Designing a nanobody against a Phascolarctobacterium acetyltransferase

The binder covers a patch of strands and adjoining loops, where hydrophobic side chains lie among charged and polar ones. The target is an exopolysaccharide biosynthesis protein acetyltransferase from Phascolarctobacterium, possibly just one domain of it, and the binder is a 120-residue nanobody. All structures and binding outcomes here are computed, not measured.

Target sequence: MIKLISKHLMRLKNTLYRRIKVFSFKCQYGNQFKAQKFHFREGFHIFIEESGVVQIGKNVFFNNNCSITSRKLVEIGDNCIFGENVKIYDHNHKFKDKNKLIAEQGFISEPVTIGNNCWISTNVTILKGVRIGANTVIGAGVIVYKDIPENSIIINKQDIINLGKDSI

Starting nanobody: QVQLQESGGGLVQAGGSLRLSCAASGRTDSIEFMAWFRQTPGKEREFVAAIHLDVDNTLYADSVKGRLTISRGNAKNTVSLQMNVLKPDDTAVYYCAAGKRFNFGSYDYWGQGTQVTVSS

The two are predicted to dock like this:
């Protein structure tokens, strides 16, 4: 009884949280924020600067602490699943002019697109200009800085060097 | 339904300029982006440039940055492609496209195309 009532109250709280936050995004960003029905857990942020645009397809889910920061375009297709702490950026600071502070050098912005039916795992960072093709799985902790063809699986590799007990 | 009409194609010498225009009519509330694509015989259509109709946001293919400029026209739902320092490699049929998303597969409406020919 108590567990069932608590479960219903938690579902209501999550629904209100999402509705209020989506309404806030629409008020803040107007035509720069375009989304079909999607869901997210706590800590979700969207920051749109300059003429940036964020477009989110239908049936998209963001787990805890995901964020999108756009100065150009971030477009997410339908049926995508995001793990916790996924960060999406479509821009970088310029930094190569040694005669200026980095904060004063401006930005390079290039669109990020994610196709339909992608699974982006926990702690993935997606960098400017990346195109991720449909039906793609990106493993936990990956930093994506190159285009990924559709139907791909991206994982981390490790070099394990066993020094042995006698060597230590 | 959205109808797209291109204009401004033609013959030009290398190093010259052309301005293409495209006007959208019909249910234009169903589109967010207008774009230019081009196609040479025997090749697939190539993205050239796109512009968001409501926000001041433009996108370009790497092959055309600095030479081609997309902008909104004077009339509502009209876009232009200013083409400068034209090369023979720019010879193609140029197509206007419109849709709700930037992604190449999301352009639902296409014009008939306008021929651009750049002679050496």
């Amino acid at each position: 009884m108590i567990k069932l009532i608590s479960k219903h109250l938690m579902r209501l709280k999550n629904t209100l949280y999402r509705r209020i936050k989506v309404f806030s995004f629409k008020c803040q960003y107007g035509n720069q924020f375009k989304a079909q029905k999607f869901h997210f857990r706590e800590g979700f942020h969207i920051f749109i600067e300059e003429s940036g645009v964020v477009q989110i397809g239908k049936n998209v889910f963001f787990n805890n602490n995901c964020s999108i920061t756009s100065r150009k375009l971030v477009e997410i297709g339908d049926n995508c699943i995001f793990g916790e702490n996924v960060k999406i950026y479509d821009h970088n600071h310029k930094f190569k002019d040694k005669n200026k502070l980095i904060a004063e050098q401006g930005f390079i912005s290039e669109p990020v697109t994610i196709g339909n039916n992608c699974w982006i795992s926990t702690n993935v960072t997606i960098l400017k200009g990346v195109r991720i093709g449909a039906n793609t799985v990106i493993g936990a902790g990956v930093i994506v800085y190159k285009d990924i063809p559709e139907n791909s699986i991206i994982i981390n590799k490790q070099d394990i060097i066993n020094l042995g007990k006698d060597s230590i | 339904q959205v109808q797209l009409q291109e204009s401004g194609g033609g013959l030009v010498q290398a190093g010259g300029s052309l301005r293409l225009s495209c006007a959208a009519s019909g249910r234009t509330d169903s589109i967010e982006f207008m774009a230019w694509f081009r196609q040479t015989p025997g090749k697939e259509r190539e993205f050239v440039a796109a512009i968001h109709l409501d926000v001041d946001n433009t996108l370009y293919a790497d092959s055309v940055k600095g030479r081609l400029t997309i902008s909104r026209g004077n009339a509502k739902n009209t876009v232009s492609l200013q083409m400068n320092v034209l090369k023979p490699d720019d010879t193609a049929v140029y197509y206007c496209a419109a849709g709700k998303r930037f992604n190449f597969g999301s352009y639902d409406y296409w014009g008939q195309g306008t021929q651009v020919t750049v002679s050496s």

Numbering runs sequentially along each chain, without an antibody scheme. Substitutions are always in the binder, whose three binding loops are CDR1, CDR2 and CDR3. Each step is compared with the baseline, the best design up to that point.

1. What happens to binding with D56→G, R101→E and G105→D? In CDR2, D56 makes a backbone hydrogen bond with target S51. In CDR3, R101 lies against target E75 and forms a salt bridge with target D78, while G105 has no lasting contact. Predicted binding drops sharply, and the baseline stays. The variant cannot be placed reliably. Putting glutamate beside two target acids probably replaces attraction with repulsion, though the other substitutions may contribute.

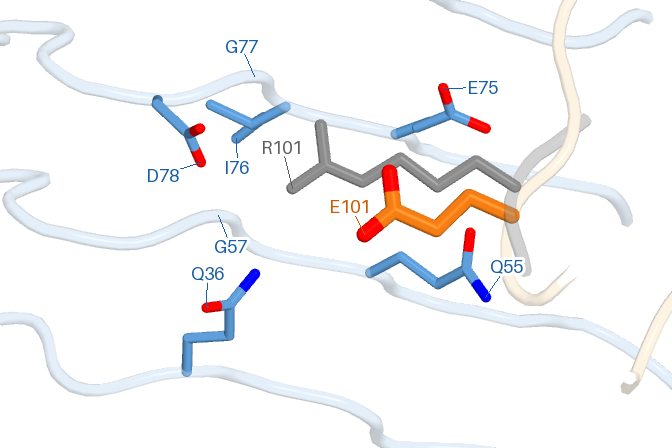
R101→E overlaid on the baseline pose near target E75 and D78, with the old side chain gray, the new one orange and target residues blue. The close-ups each come from a single predicted structure, whose polar contacts are dashed; the text goes by what most predictions agree on, which may be fewer bonds.

2. Does the binder hold on as well with V55→N and T58→Q in CDR2? V55 nestles against target N31, Q32 and V53, and T58 makes a backbone hydrogen bond with target K72. No, its predicted hold is far weaker, so both are dropped. No dependable binding arrangement emerges. Valine's compact, nonpolar shape may suit this spot better than an amide does.

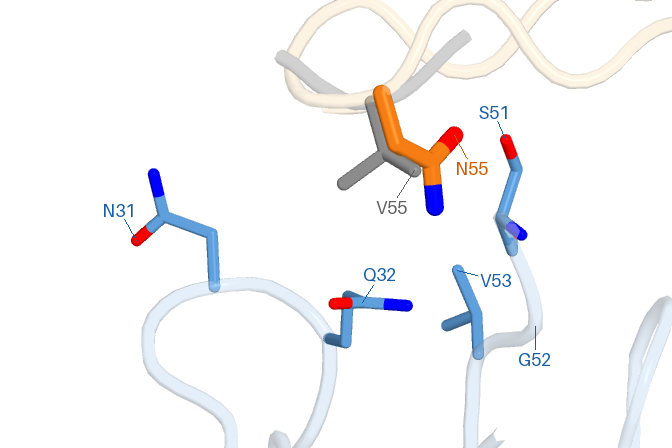
V55→N overlaid on the baseline pose near target N31, Q32 and V53.

3. Do V55→Q and D56→A reduce affinity? These neighbors cover target N31, Q32 and V53 and bond with target S51, respectively. Yes, predicted affinity falls steeply, and neither is kept. The binder's position is uncertain. Alanine can still make backbone bonds, so loop shape or the longer side chain at 55 may be the trouble.

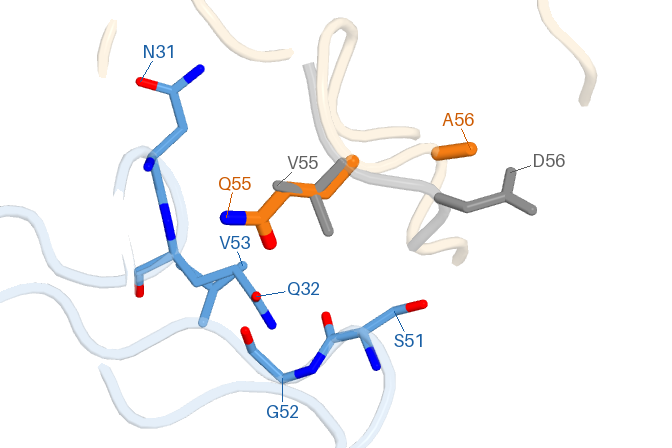
V55→Q and D56→A overlaid on the baseline pose near target Q32, S51 and V53.

4. Would you regret ordering E32→D with L59→F? In CDR1, E32 touches target K34 and forms a salt bridge with it; in CDR2, L59 rests on target K72 and P111. No, predicted binding improves greatly, and this becomes the baseline. D32 keeps the salt bridge, while F59 adds target L73 to its neighbors. Binder F33 and H52 gain contacts with target Q55, and binder D54 settles against target K34. The broad ring plausibly covers the hydrophobic patch more fully, although the two substitutions share the credit.

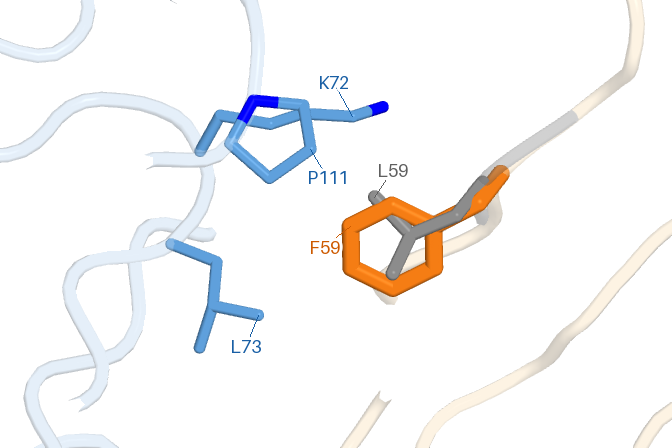
L59→F beside target K72, L73 and P111.

5. Is the variant with V55→Q, N57→S and F59→Y stronger, weaker or unchanged? V55 now touches target S51 as well as N31, Q32 and V53. N57 hydrogen-bonds to the backbone of target S51 and K72, and F59 covers target K72, L73 and P111. It is predicted to be much weaker and is set aside. Its placement is unreliable. Serine may be too short to span both backbone sites, and the other changes add polarity at packed positions.

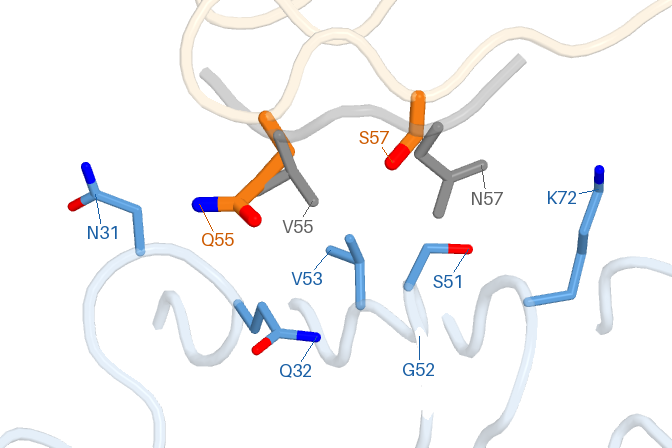
V55→Q and N57→S near target S51, V53 and K72.

6. How does binding respond to F33→L and D54→S? F33, in CDR1, lies against target Q55 and L73. D54, in CDR2, touches target N31 and K34, forming a salt bridge with the lysine. Predicted binding goes far down, leaving the baseline in place. No clear complex emerges. Leucine may be a poor replacement for the flat ring, but its effect cannot be separated from serine's.

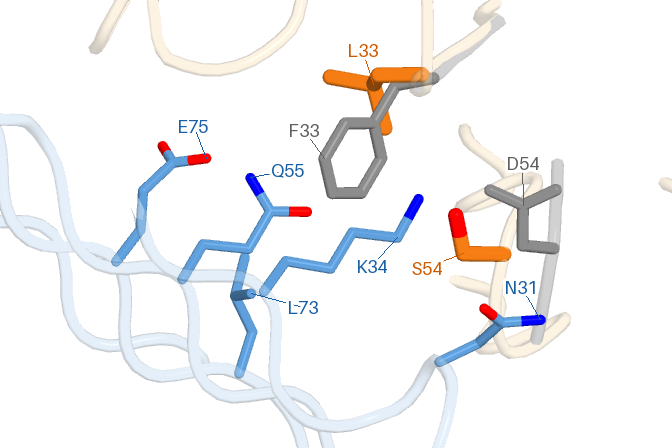
D54→S and F33→L overlaid on the baseline pose near target N31, K34, Q55 and L73.

7. Is the target held as firmly with F33→A and D56→N? F33 contacts target Q55 and L73, and D56 has its backbone bond with target S51. No, the modelled hold is much poorer, and the pair is discarded. The binder finds no convincing position. Alanine probably leaves a gap where the ring was, though even the modest change at 56 could matter.

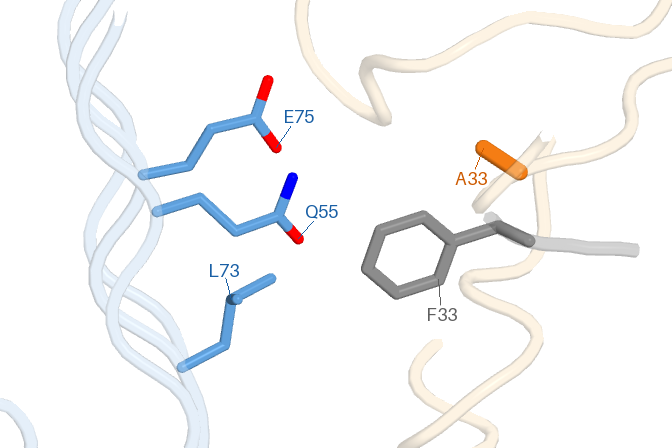
F33→A near target Q55, L73 and E75.

8. Do V55→L and R101→T cost affinity? V55 sits among target N31, Q32, S51 and V53. R101 touches target E75, pairs with target D78 and now hydrogen-bonds to target N116. Yes, computed affinity falls a long way, so the baseline stands. The complex is poorly defined. Threonine lacks arginine's reach and charge, and leucine may crowd the space that valine fills.

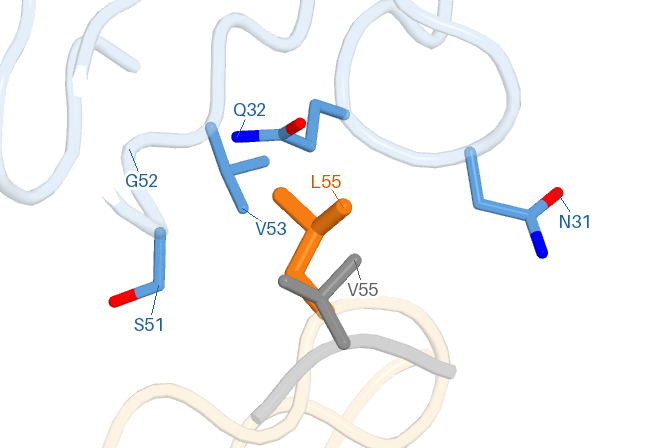
V55→L overlaid on the baseline pose near target N31, Q32, S51 and V53.

9. Would F104→M with D108→A, both in CDR3, be an order to regret? F104 leans on target P111 and R131, while D108 has no persistent contact. No, predicted binding improves, and both are carried forward. Neither new residue touches the target consistently. Binder N103 gains a backbone hydrogen bond with target E75, while binder D54 loses its packing against target K34 but keeps the salt bridge. The loop may settle differently, but the contacts do not fully explain the gain.

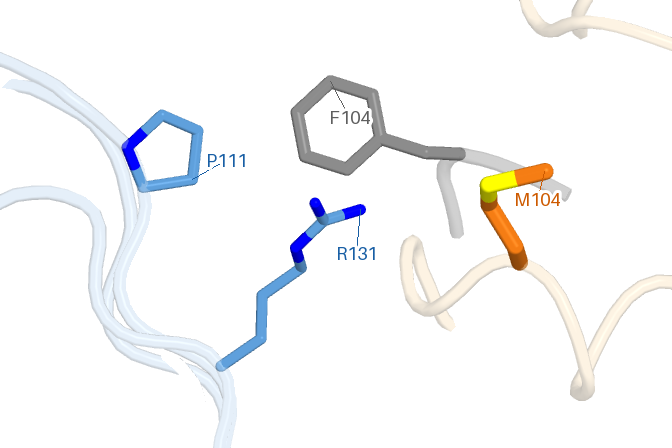
F104→M near target P111 and R131.

10. Where do F33→N and D54→T belong: stronger, weaker or unchanged? F33 meets target Q55 and L73, while D54 touches target N31 and pairs with target K34. They give a much weaker predicted binder and are not kept. No trustworthy placement is found. A small amide probably covers target L73 poorly, and threonine's share is unknown.

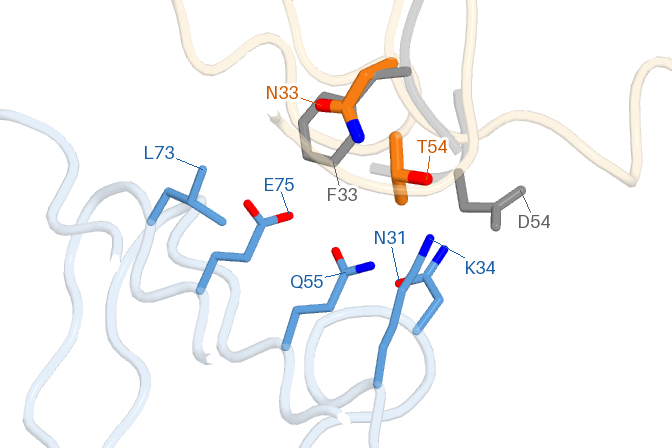
D54→T and F33→N near target N31, K34, Q55 and L73.

11. What do K100→F and N103→D in CDR3 do to binding? K100 only grazes target Q55, and N103 makes its backbone bond with target E75. Predicted binding falls heavily, and the baseline is unchanged. The binder's orientation is unresolved. Removing a positive charge and adding a negative one likely disfavors a loop that faces target acids.

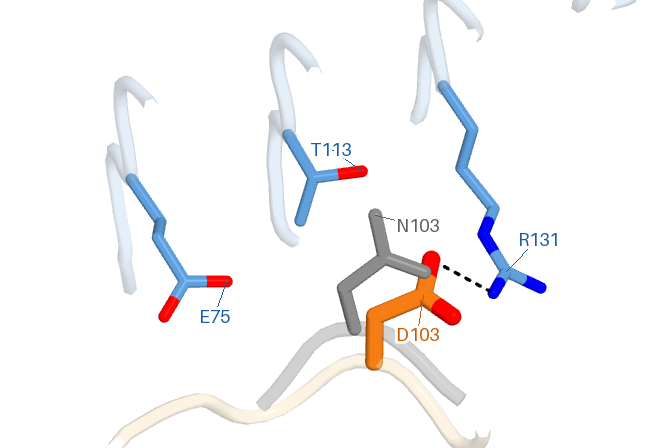
N103→D near target E75, T113 and R131.

12. Does the binder keep its grip with D32→Y, D54→L and G105→R? Both aspartates form salt bridges with target K34, D54 also touches target N31, and G105 makes no regular contact. Yes, the predicted grip is even better, and all three enter the baseline. Y32 lies against target K34 and L54 against target N31, while R105 finds no steady partner. Binder F33 loses contact with target Q55, and framework D62 comes near the like-charged target E110. Both salt bridges to the lysine are thus dispensable in this combination. Nonpolar packing may compensate, or the more positive binder may suit the nearby acids.

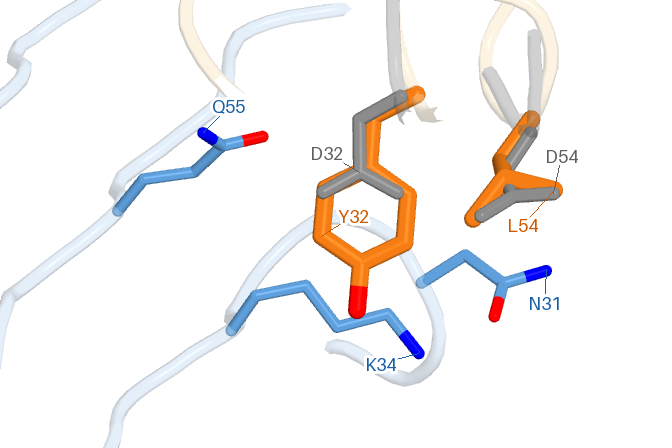
D32→Y and D54→L beside target N31, K34 and Q55.

13. Is affinity lowered by Y32→W and F102→R? Y32 rests on target K34. F102, in CDR3, covers target L73 and P111 and makes a backbone bond with target E75. Yes, predicted affinity is far lower, and both are dropped. The variant has no well-defined position. Arginine probably suits the hydrophobic patch poorly, and tryptophan may be too bulky.

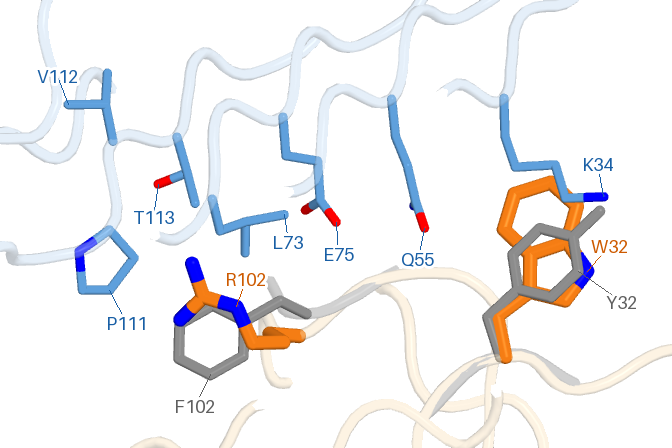
F102→R and Y32→W overlaid on the baseline pose near target K34, L73, E75 and P111.

14. Would you be sorry to order F59→L, R101→I and N103→E? F59 covers target K72, L73 and P111. R101 engages target E75, G77, D78 and N116, and N103 bonds with target E75. Probably, since predicted binding gets much worse; the baseline stays. No reliable complex forms in the model. Losing arginine and adding glutamate likely works against the acidic patch, and the smaller residue at 59 may compound this.

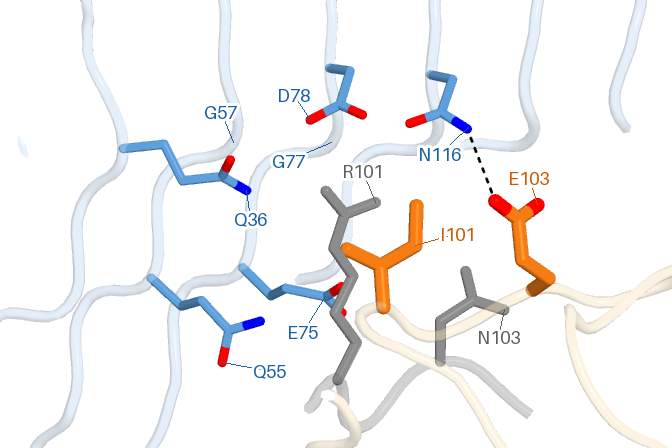
R101→I and N103→E near target E75, D78 and N116.

15. Do Y32→D and F59→L make a stronger binder, a weaker one or no difference? Y32 touches target K34, and F59 touches target K72, L73 and P111. The predicted binder is much weaker and is not adopted. Yet D32 regains the salt bridge, L59 reaches the same three neighbors, and binder N57 adds contact with target V53. Binder K65 loses a salt bridge with target E110, binder D62 moves away from that acid, and binder N103 loses its bond with target E75. The rings may seat the binder better, since touching the same residues need not mean fitting as well.

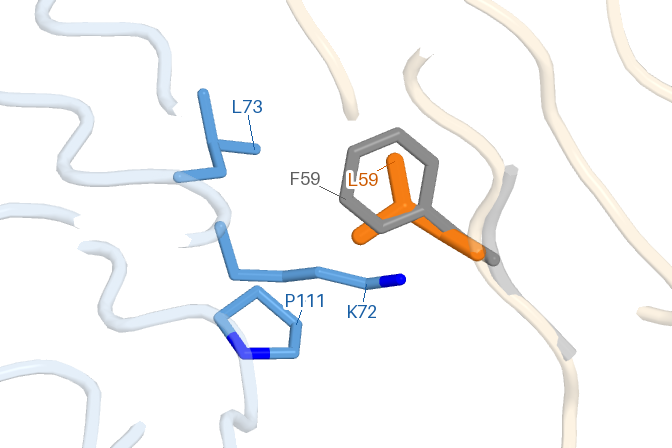
F59→L beside target K72, L73 and P111.

16. What becomes of binding with F33→Q and H52→Q? F33 contacts target L73, while H52, in CDR2, rests on target V53 and hydrogen-bonds to target Q55. Predicted binding declines steeply, so neither is retained. The placement is again doubtful. Glutamine can make hydrogen bonds, but probably cannot reproduce the packing of these rings.

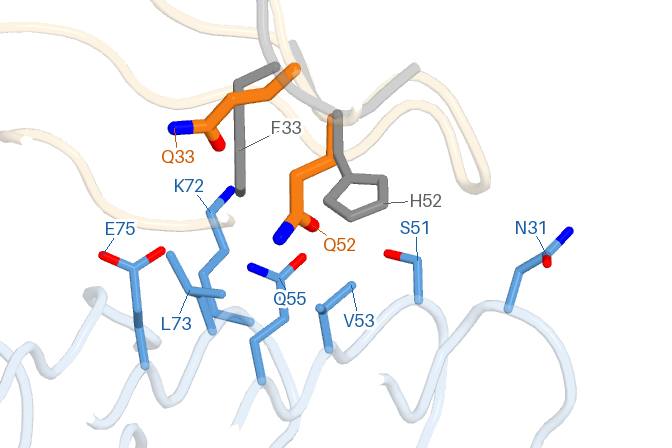
H52→Q and F33→Q overlaid on the baseline pose near target V53, Q55 and L73.

17. Does the binder hold on equally well with V55→L and F102→T? V55 fits against target N31, Q32, S51 and V53; F102 covers target L73 and P111 and bonds with target E75. No, it is predicted to hold far less well, and the baseline remains. No position stands out as credible. Threonine likely leaves the hydrophobic patch exposed, while leucine may again fit poorly.

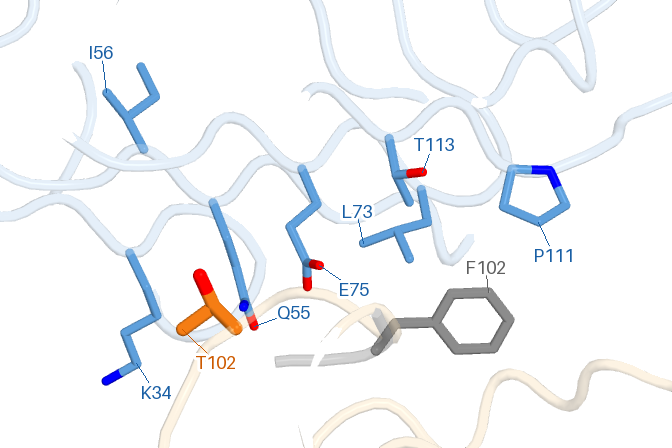
F102→T overlaid on the baseline pose near target L73, E75 and P111.

The best design comes from step 12 and differs from the start by E32→Y, D54→L, L59→F, F104→M, G105→R and D108→A. It is predicted to bind far better than the start, with a confidently modelled interface.

Final nanobody: QVQLQESGGGLVQAGGSLRLSCAASGRTDSIYFMAWFRQTPGKEREFVAAIHLLVDNTFYADSVKGRLTISRGNAKNTVSLQMNVLKPDDTAVYYCAAGKRFNMRSYAYWGQGTQVTVSS

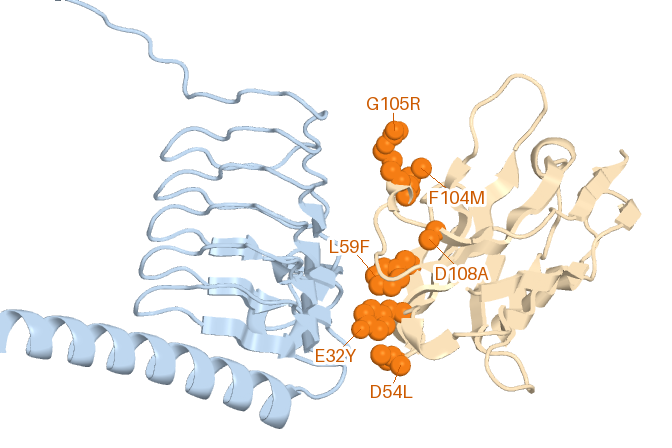
The whole final complex, with the target pale blue, the binder pale orange and side chains that differ from the start as orange spheres.

What does this target want? Every step changed several residues, so single-position preferences remain inferences. The predictions favor phenylalanines at binder positions 33, 59 and 102 around target L73, with the last two also covering target P111. They favor R101 reaching target D78 and N116, and a neutral N103 beside target E75. In CDR2 they favor compact V55 and the ring of H52 against target V53, with N57 and T58 bonding to the target backbone. Near target K34 and N31, binder Y32 and L54 can take the place of salt bridges, and F104 need not be kept.

The predictions argue against replacing the three phenylalanines, removing the arginine at 101, adding acids to CDR3, or putting larger or polar side chains at 55. Every variant that altered D56 also fared badly, so it is best left alone, although its contacts do not explain why.